# Mutating a nanobody against tRNA 2-thiouridine synthesizing protein A

The nanobody covers the N-terminal strand of its target, part of a neighbouring helix, and a loop near the C-terminus. The target is tRNA 2-thiouridine synthesizing protein A from an unclassified Promicromonospora, possibly a single domain of it. All structures and binding outcomes here are computed, not measured.

Target sequence: MSDTLVDARGLRCPLPVIRLATAAKGLPAGAELTVLSTDPAAKLDVPAWCRMRGHEHVGTREHHAEAGDGAWEGRDGWAVTVRLN

Starting nanobody: QVQLVETGGGLVQAGGSLRLSCVASGGFDSIDKIGWFRQAPGKERDFVAGINLTTGKTYYQDSVKGRFTISRDNAKNTVYLQMNSLKPEDTAVYYCKARVPDPVYPWVSIWVWGRGTLVTVSS

This is the structural model for those sequences.
């Protein structure tokens, strides 16, 4: 298994972190999740959530939607990756 | 658990053709999207083509439109990438990627990668 992806693009604070937290409940320690967000607050809110819960913020990167007519994956944003404890 | 195996890579002269196969095992029916990505040396992995297995709709990177075709054979749990009019710039390791949506939360998914198959296009 490669990656668990949580799509929160188009949502504003606090919804991206709520979606991330919901997905995390079903996963064991050591699992990685990546949340996609268009709200720039997620770049700060996800690491803060990690500190609150004792998880690791692995990294933040720009997310570029897959090419073509834009319908395959949606829109650009940020990808914030965490690792659960 | 879903696993993907790519085959069909090799060495081909510019202008030639190859067909890549992505064979899925361990849950083909749970996959709703399969795409092809490629990674040239020293570059990030880039999208090439994709297919929505639920709707049949296909998607292509602009640089491959008209040259590459993605298709499926459900009886064989396989998605194909037909690559025509190959150019040296198409040289890369080609990966297939499958999306397995979460049954409860539609905005959660697992993305599964194959190991890759090397395509080399000589001039």
């Amino acid at each position: 298994m490669s990656d668990t992806l949580v799509d929160a693009r188009g949502l504003r604070c606090p919804l991206p972190v709520i979606r991330l937290a919901t997905a995390a409940k079903g996963l064991p320690a050591g699992a990685e999740l990546t949340v996609l967000s268009t709200d720039p607050a997620a770049k700060l809110d996800v690491p803060a959530w990690c500190r609150m819960r004792g998880h690791e913020h692995v990294g933040t990167r720009e997310h570029h939607a897959e090419a073509g007519d834009g319908a395959w994956e949606g829109r650009d944003g940020w990808a914030v990756t965490v690792r659960l404890n | 658990q879903v696993q993907l195996v790519e085959t069909g890579g090799g060495l081909v002269q510019a202008g030639g053709s190859l067909r890549l196969s992505c064979v899925a095992s361990g849950g083909f029916d749970s996959i709703d999207k399969i795409g092809w990505f490629r990674q040239a040396p020293g570059k990030e992995r880039d999208f090439v083509a994709g297919i929505n297995l639920t709707t049949g709709k296909t998607y292509y990177q602009d640089s491959v439109k008209g040259r590459f075709t993605i298709s499926r054979d459900n009886a064989k749990n396989t998605v194909y990438l037909q690559m025509n009019s190959l150019k040296p710039e198409d040289t890369a390791v080609y990966y297939c990627k499958a999306r397995v949506p979460d049954p409860v939360y539609p905005w959660v998914s697992i993305w599964v990668w194959g190991r890759g198959t090397l395509v080399t296009v000589s001039s």

Residues are numbered sequentially along each chain, not by an antibody scheme. Initially, the binder's CDR3 forms backbone hydrogen bonds with target Asp3, Leu5 and Asp7 and reaches the helix, while binder Lys33, Phe47 and Tyr59 gather around target Trp72. Each round mutates the best design so far, called the template. Residues belong to the binder unless marked as the target's.

## Round 1: p.Gly50Lys and p.Trp111Gln

Together, p.Gly50Lys and p.Trp111Gln are predicted to be beneficial for binding, relative to the starting template. In CDR2, Gly50 only grazes target Trp72, whereas Lys50 forms a salt bridge with target Glu66, hydrogen-bonds to the target's Ala67 backbone and touches its Gly68. In CDR3, Gln111 keeps the tryptophan's backbone bond to target Asp3 and contact with target Leu5.

The pose shifts: Lys33, Phe47 and Tyr59 stop resting on target Trp72, Tyr59 moves onto target Ala67 and Gly68, and Lys97 pairs with target Glu66. Positive charge plausibly suits this acidic loop, but neither mutation can be credited alone. Both are carried forward.

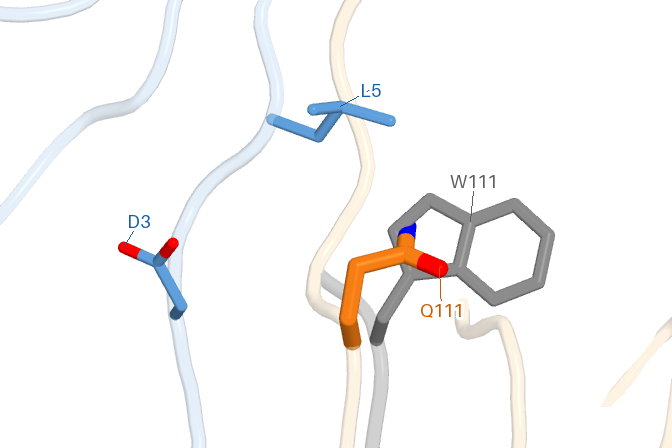
The p.Trp111Gln site, with the old side chain gray, the new one orange, and target Asp3 and Leu5 blue. The close-ups each come from a single predicted structure, whose polar contacts are dashed; only those that persist from model to model count as bonds in the text.

## Round 2: p.Ser109Tyr

Compared with the template, p.Ser109Tyr produces tighter predicted binding. This CDR3 position keeps its backbone bond to target Leu5, and the ring now lies against that leucine, perhaps shielding its hydrophobic surface. Gln111 gains a hydrogen bond to target Asp3 and Lys33 one to the target's Gly68 backbone, while Lys97 loses its salt bridge. Tyr109 joins the template.

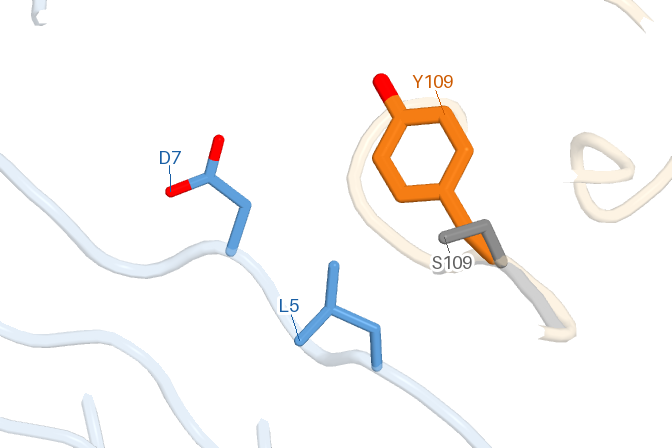
The p.Ser109Tyr site with target Leu5 and Asp7.

## Round 3: p.Tyr109Trp

With p.Tyr109Trp, the binder ends up binding worse in the model. The larger ring retains both interactions with target Leu5 and also reaches target Asp7 and Leu36. Elsewhere, Lys50 leaves target Gly68, and framework contacts with the loop rearrange. Touching more of the target is evidently no guarantee of improvement, and Tyr109 stays.

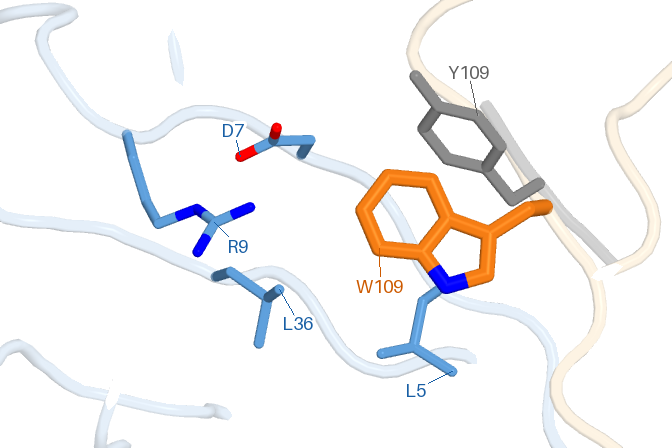
The p.Tyr109Trp site with target Leu5, Asp7, Arg9 and Leu36.

## Round 4: p.Trp107Gly

Owing to p.Trp107Gly, the complex is predicted to weaken. Trp107 in CDR3 spans the target's strand and helix, touching its Val6, Asp7, Arg19 and Thr22. Glycine keeps only the backbone bond to target Asp7. A new contact between Val108 and target Ala23 apparently cannot replace the ring, so Trp107 remains.

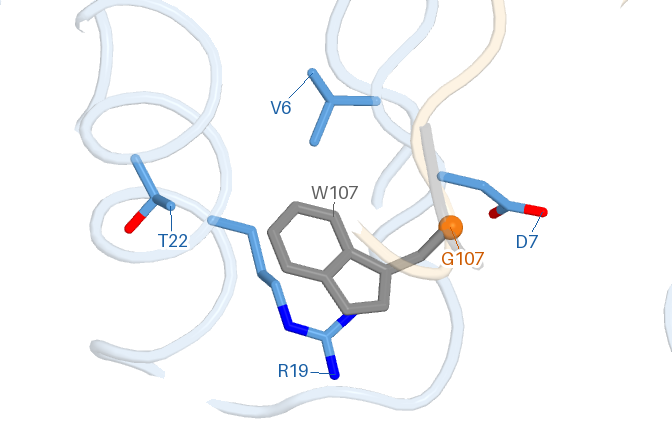
The p.Trp107Gly site with target Val6, Asp7, Arg19 and Thr22.

## Round 5: p.Lys97Leu

Relative to the template, p.Lys97Leu is expected to benefit binding. Neither side chain holds a steady target contact at this position at the base of CDR3, so the effect is probably indirect. Salt bridges appear between Arg99 and target Glu66 and between Lys50 and target Asp69, and framework Glu44 meets target Arg61. Lys33 loses its bond to target Gly68, and the Tyr109 ring leaves target Leu5.

Removing an unpaired charge may let nearby basic residues settle against the acidic loop. Leu97 is carried forward.

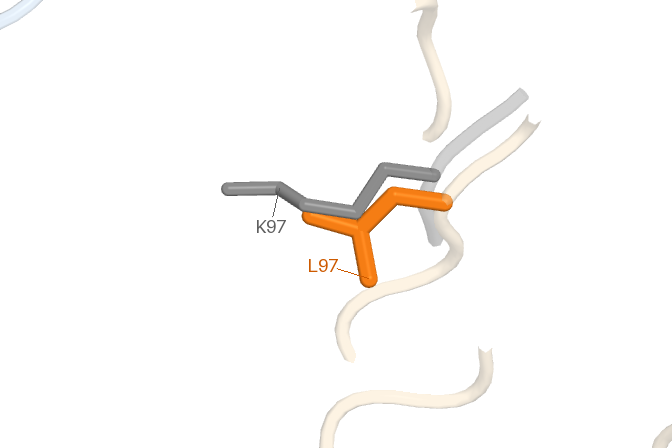
The p.Lys97Leu site, with no target residue close enough to draw.

## Round 6: p.Tyr109Lys and p.Ile110Thr

Combining p.Tyr109Lys and p.Ile110Thr produces predicted binding equivalent to the template's. Lys109 preserves the backbone bond to target Leu5, and Thr110, like isoleucine, only brushes target Ser2 and Asp3. The unchanged contacts fit the outcome, although opposing effects could cancel. Neither mutation is kept.

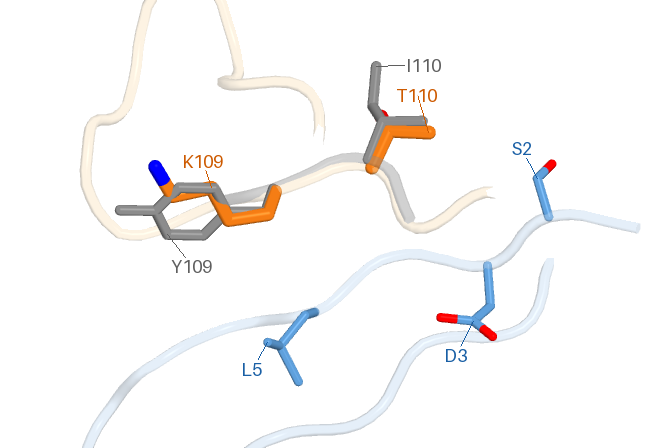
The p.Tyr109Lys and p.Ile110Thr sites with target Ser2, Asp3 and Leu5.

## Round 7: p.Tyr59Ile and p.Tyr109Ser

As for p.Tyr59Ile with p.Tyr109Ser, the binder is predicted to bind far worse. In CDR2, the flat Tyr59 ring covers target Ala67 and Gly68, whereas branched isoleucine scarcely reaches target Ala67 and Trp72. Ser109 keeps the backbone bond, but Glu44 leaves target Arg61, and Gln111 and Trp113 each lose a contact with target Asp3. Either mutation could contribute, and both are discarded.

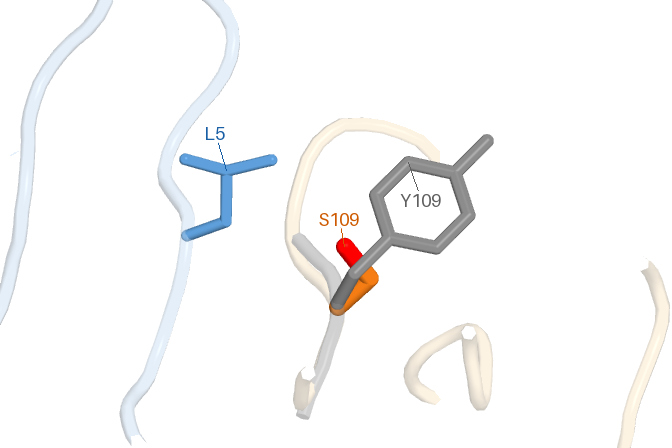
The p.Tyr109Ser site with target Leu5.

## Round 8: p.Ile110Asp

Owing to p.Ile110Asp, the modelled complex weakens greatly. Aspartate gains a hydrogen bond to target Thr4, which isoleucine lacks, but Gln111 loses its side-chain hold on target Asp3 and Glu44 leaves target Arg61. A negative charge so near target Asp3 may be repelled. Ile110 stays.

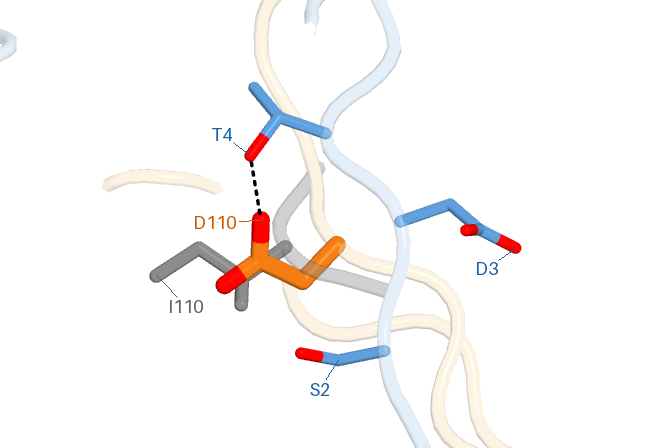
The p.Ile110Asp site with target Ser2, Asp3 and Thr4.

## Round 9: p.Arg99Lys

The mutation p.Arg99Lys is predicted to be detrimental to binding, relative to the template. Arg99 in CDR3 forms a salt bridge with target Glu66, while lysine merely skims target Leu5. Since the charge is conserved, arginine's reach and broad guanidinium group probably matter. The template keeps Arg99.

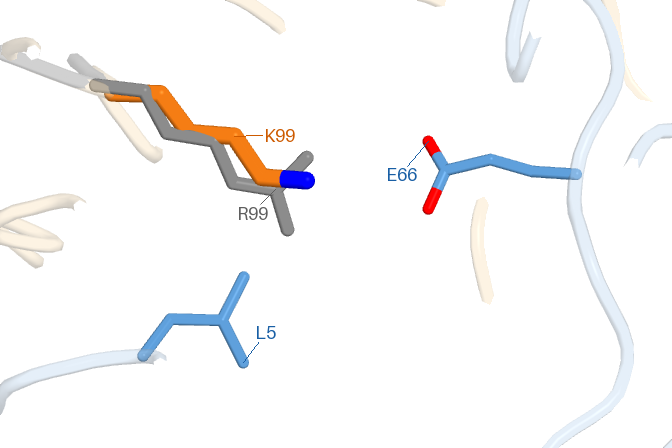
The p.Arg99Lys site with target Leu5 and Glu66.

## Round 10: p.Tyr109Met

Compared with the template, p.Tyr109Met produces much looser predicted binding. The variant cannot be placed reliably on the target. Tyrosine's only steady contact here is the backbone bond to target Leu5, which lysine also supports, so the contacts do not explain this result. Tyr109 is retained.

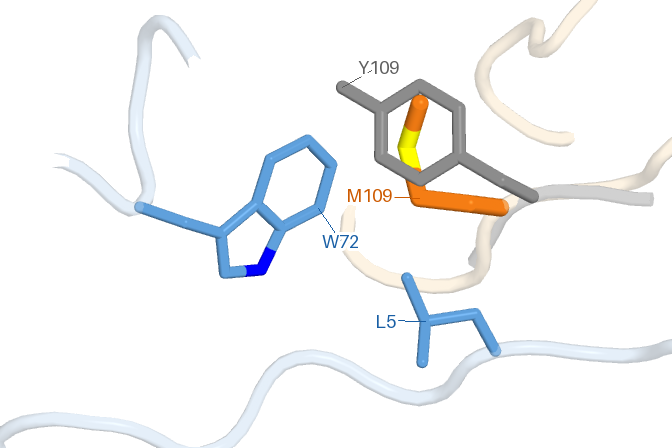
The p.Tyr109Met site with target Leu5 and Trp72.

## Round 11: p.Arg99Tyr and p.Val112Asn

With p.Arg99Tyr and p.Val112Asn, the binder ends up with worse predicted binding. Tyr99 replaces the salt bridge to target Glu66 with a hydrogen bond, and Lys50 loses target Asp69. Asn112, like valine, sits at the fringe of target Met1 and Ser2. Lost charge pairing is a plausible cause, though the mutations are not separated. Neither is kept.

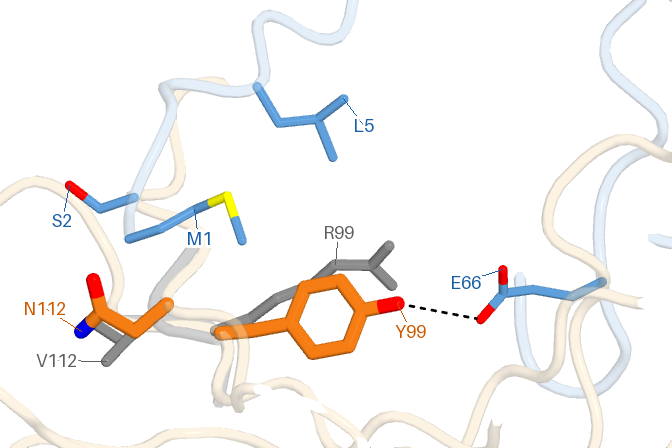
The p.Arg99Tyr and p.Val112Asn sites with target Met1, Ser2, Leu5 and Glu66.

## Round 12: p.Tyr105Asn

After p.Tyr105Asn, the complex is predicted to hold about as well as before. Tyr105 in CDR3 leans on target Thr22, which asparagine hardly reaches. Val108 gains target Ala23, while Glu44 loses target Arg61. The ring's contact with the helix appears dispensable, but with no gain, the template stands.

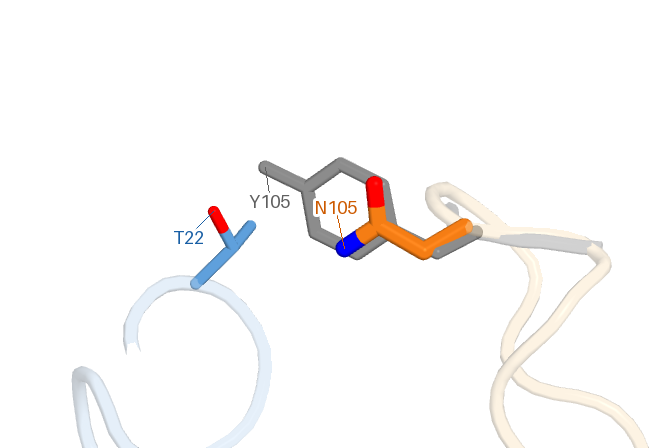
The p.Tyr105Asn site with target Thr22.

## Round 13: p.Gln111Trp

Relative to the template, p.Gln111Trp is expected to be highly detrimental to binding. Gln111 hydrogen-bonds to target Asp3 through both backbone and side chain and touches target Leu5. Restoring tryptophan leaves no dependable binding pose. The starting design accommodates this ring, so the preference for a slimmer polar residue may depend on the other mutations and the shifted pose. Gln111 stays.

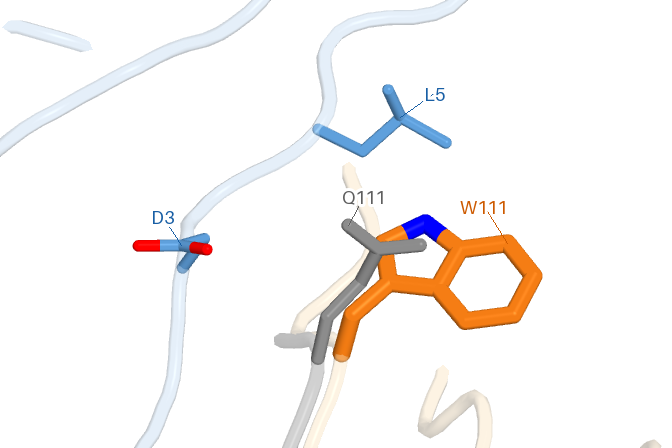
The p.Gln111Trp site with target Asp3 and Leu5.

## Round 14: p.Trp107Gln

Against the template, p.Trp107Gln produces far looser binding in the model. The complex no longer has a well-defined arrangement. A polar amide is probably a poor substitute for the broad ring against target Val6, Arg19 and Thr22, though the contacts do not explain why it costs more than glycine does in round 4. Trp107 remains.

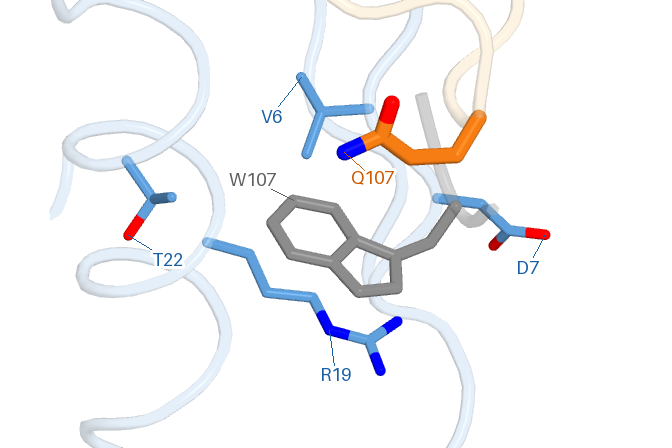
The p.Trp107Gln variant laid onto the template's pose, with target Val6, Asp7, Arg19 and Thr22.

## Round 15: p.Lys50Arg

As for p.Lys50Arg, the binder is predicted to bind worse. Arginine keeps the salt bridge to target Glu66 and the bond to the target's Ala67 backbone, but loses target Asp69 and Gly68. Glu44 also leaves target Arg61. Lysine's compact charged tip seems better placed to serve both acids, and it is retained.

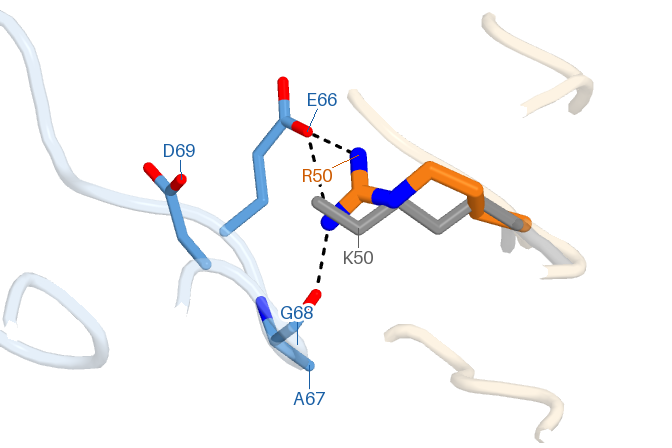
The p.Lys50Arg site with target Glu66, Ala67, Gly68 and Asp69.

## Round 16: p.Lys50Gly and p.Trp107Phe

Owing to p.Lys50Gly and p.Trp107Phe together, the computed complex weakens. Gly50 gives up all of lysine's loop contacts, whereas Phe107 reproduces tryptophan's contacts with target Val6, Asp7, Arg19 and Thr22. This points toward position 50, although phenylalanine is not tested alone. Both mutations are dropped.

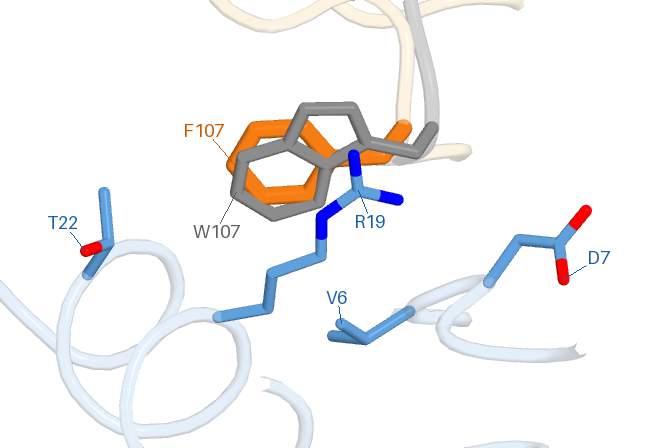
The p.Trp107Phe site with target Val6, Asp7, Arg19 and Thr22.

## Round 17: p.Tyr59His

Relative to the template, p.Tyr59His is predicted to harm binding. Histidine makes no lasting target contact, leaving target Ala67 and Gly68 without the tyrosine's cover. As with isoleucine in round 7, the shorter side chain may lack the reach for this loop. Tyr59 stays.

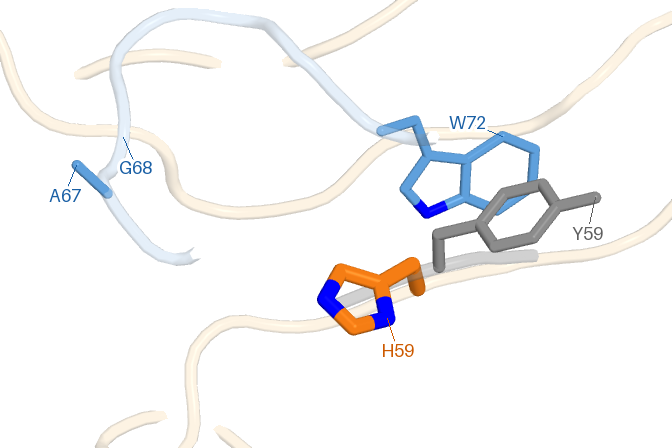
The p.Tyr59His site with target Ala67, Gly68 and Trp72.

## Round 18: p.Arg99Gly

Compared with the template, p.Arg99Gly produces much looser predicted binding. The salt bridge to target Glu66 disappears, along with contacts of Lys50 with target Asp69 and Glu44 with target Arg61. Gln111 also sits less snugly against target Asp3. These losses suggest that Arg99 helps steady the wider interface, and it is kept.

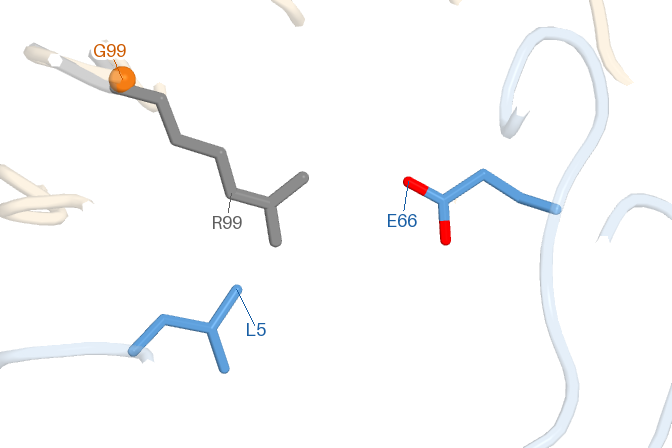
The p.Arg99Gly site with target Leu5 and Glu66.

## Round 19: p.Trp107Glu

With p.Trp107Glu, the binder ends up binding far worse in the prediction. No trustworthy pose emerges. Although target Arg19 offers a potential charge partner, glutamate removes the aromatic surface and would sit near target Asp7, probably a poor exchange. The template is unchanged.

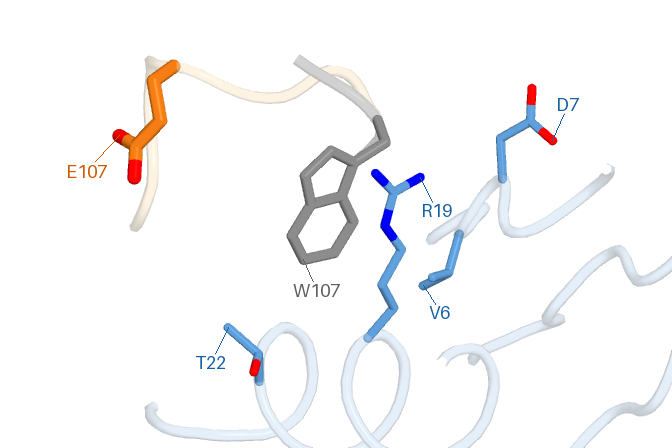
The p.Trp107Glu variant laid onto the template's pose, with target Val6, Asp7, Arg19 and Thr22.

## The final design

The best design is the template from round 5, carrying p.Gly50Lys, p.Lys97Leu, p.Ser109Tyr and p.Trp111Gln. It is predicted to bind far better than the starting nanobody, with a confidently modelled interface.

Final sequence: QVQLVETGGGLVQAGGSLRLSCVASGGFDSIDKIGWFRQAPGKERDFVAKINLTTGKTYYQDSVKGRFTISRDNAKNTVYLQMNSLKPEDTAVYYCLARVPDPVYPWVYIQVWGRGTLVTVSS

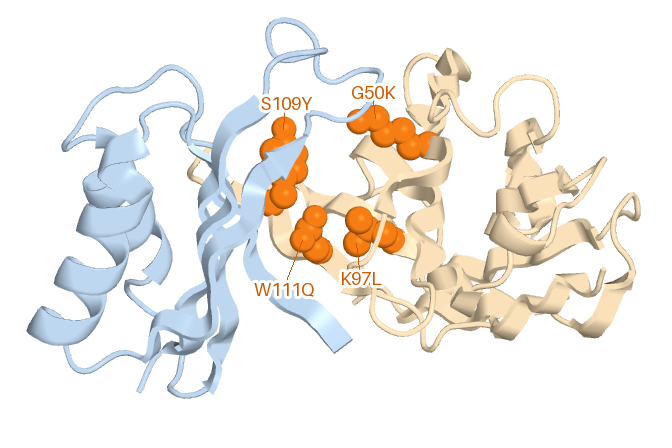
The final complex, with the target pale blue, the binder pale orange and the mutated side chains as orange spheres.

## What this target wants from a binder

Along the target's first strand, the predictions favor backbone pairing from binder positions 107, 109, 111 and 113. They prefer tryptophan at 107, between strand and helix, and glutamine at 111 beside target Asp3. Tyrosine is a good choice at 109, though no simple side-chain rule explains that position.

At the target's acidic loop, they favor precisely placed positive charges: Lys50 for target Glu66 and Asp69, and Arg99 for target Glu66. Tyr59 covers the loop, and uncharged Leu97 appears to help indirectly. Framework Phe47 and Glu44 add contacts with the loop and target Arg61 respectively, but are never mutated. Position 105 tolerates asparagine.

The predictions disfavor glycine, glutamine or glutamate at 107, tryptophan or methionine at 109, aspartate at 110, tryptophan at 111 and shorter side chains at 59. They also disfavor exchanging lysine and arginine at 50 or 99, where shape seems to matter as well as charge.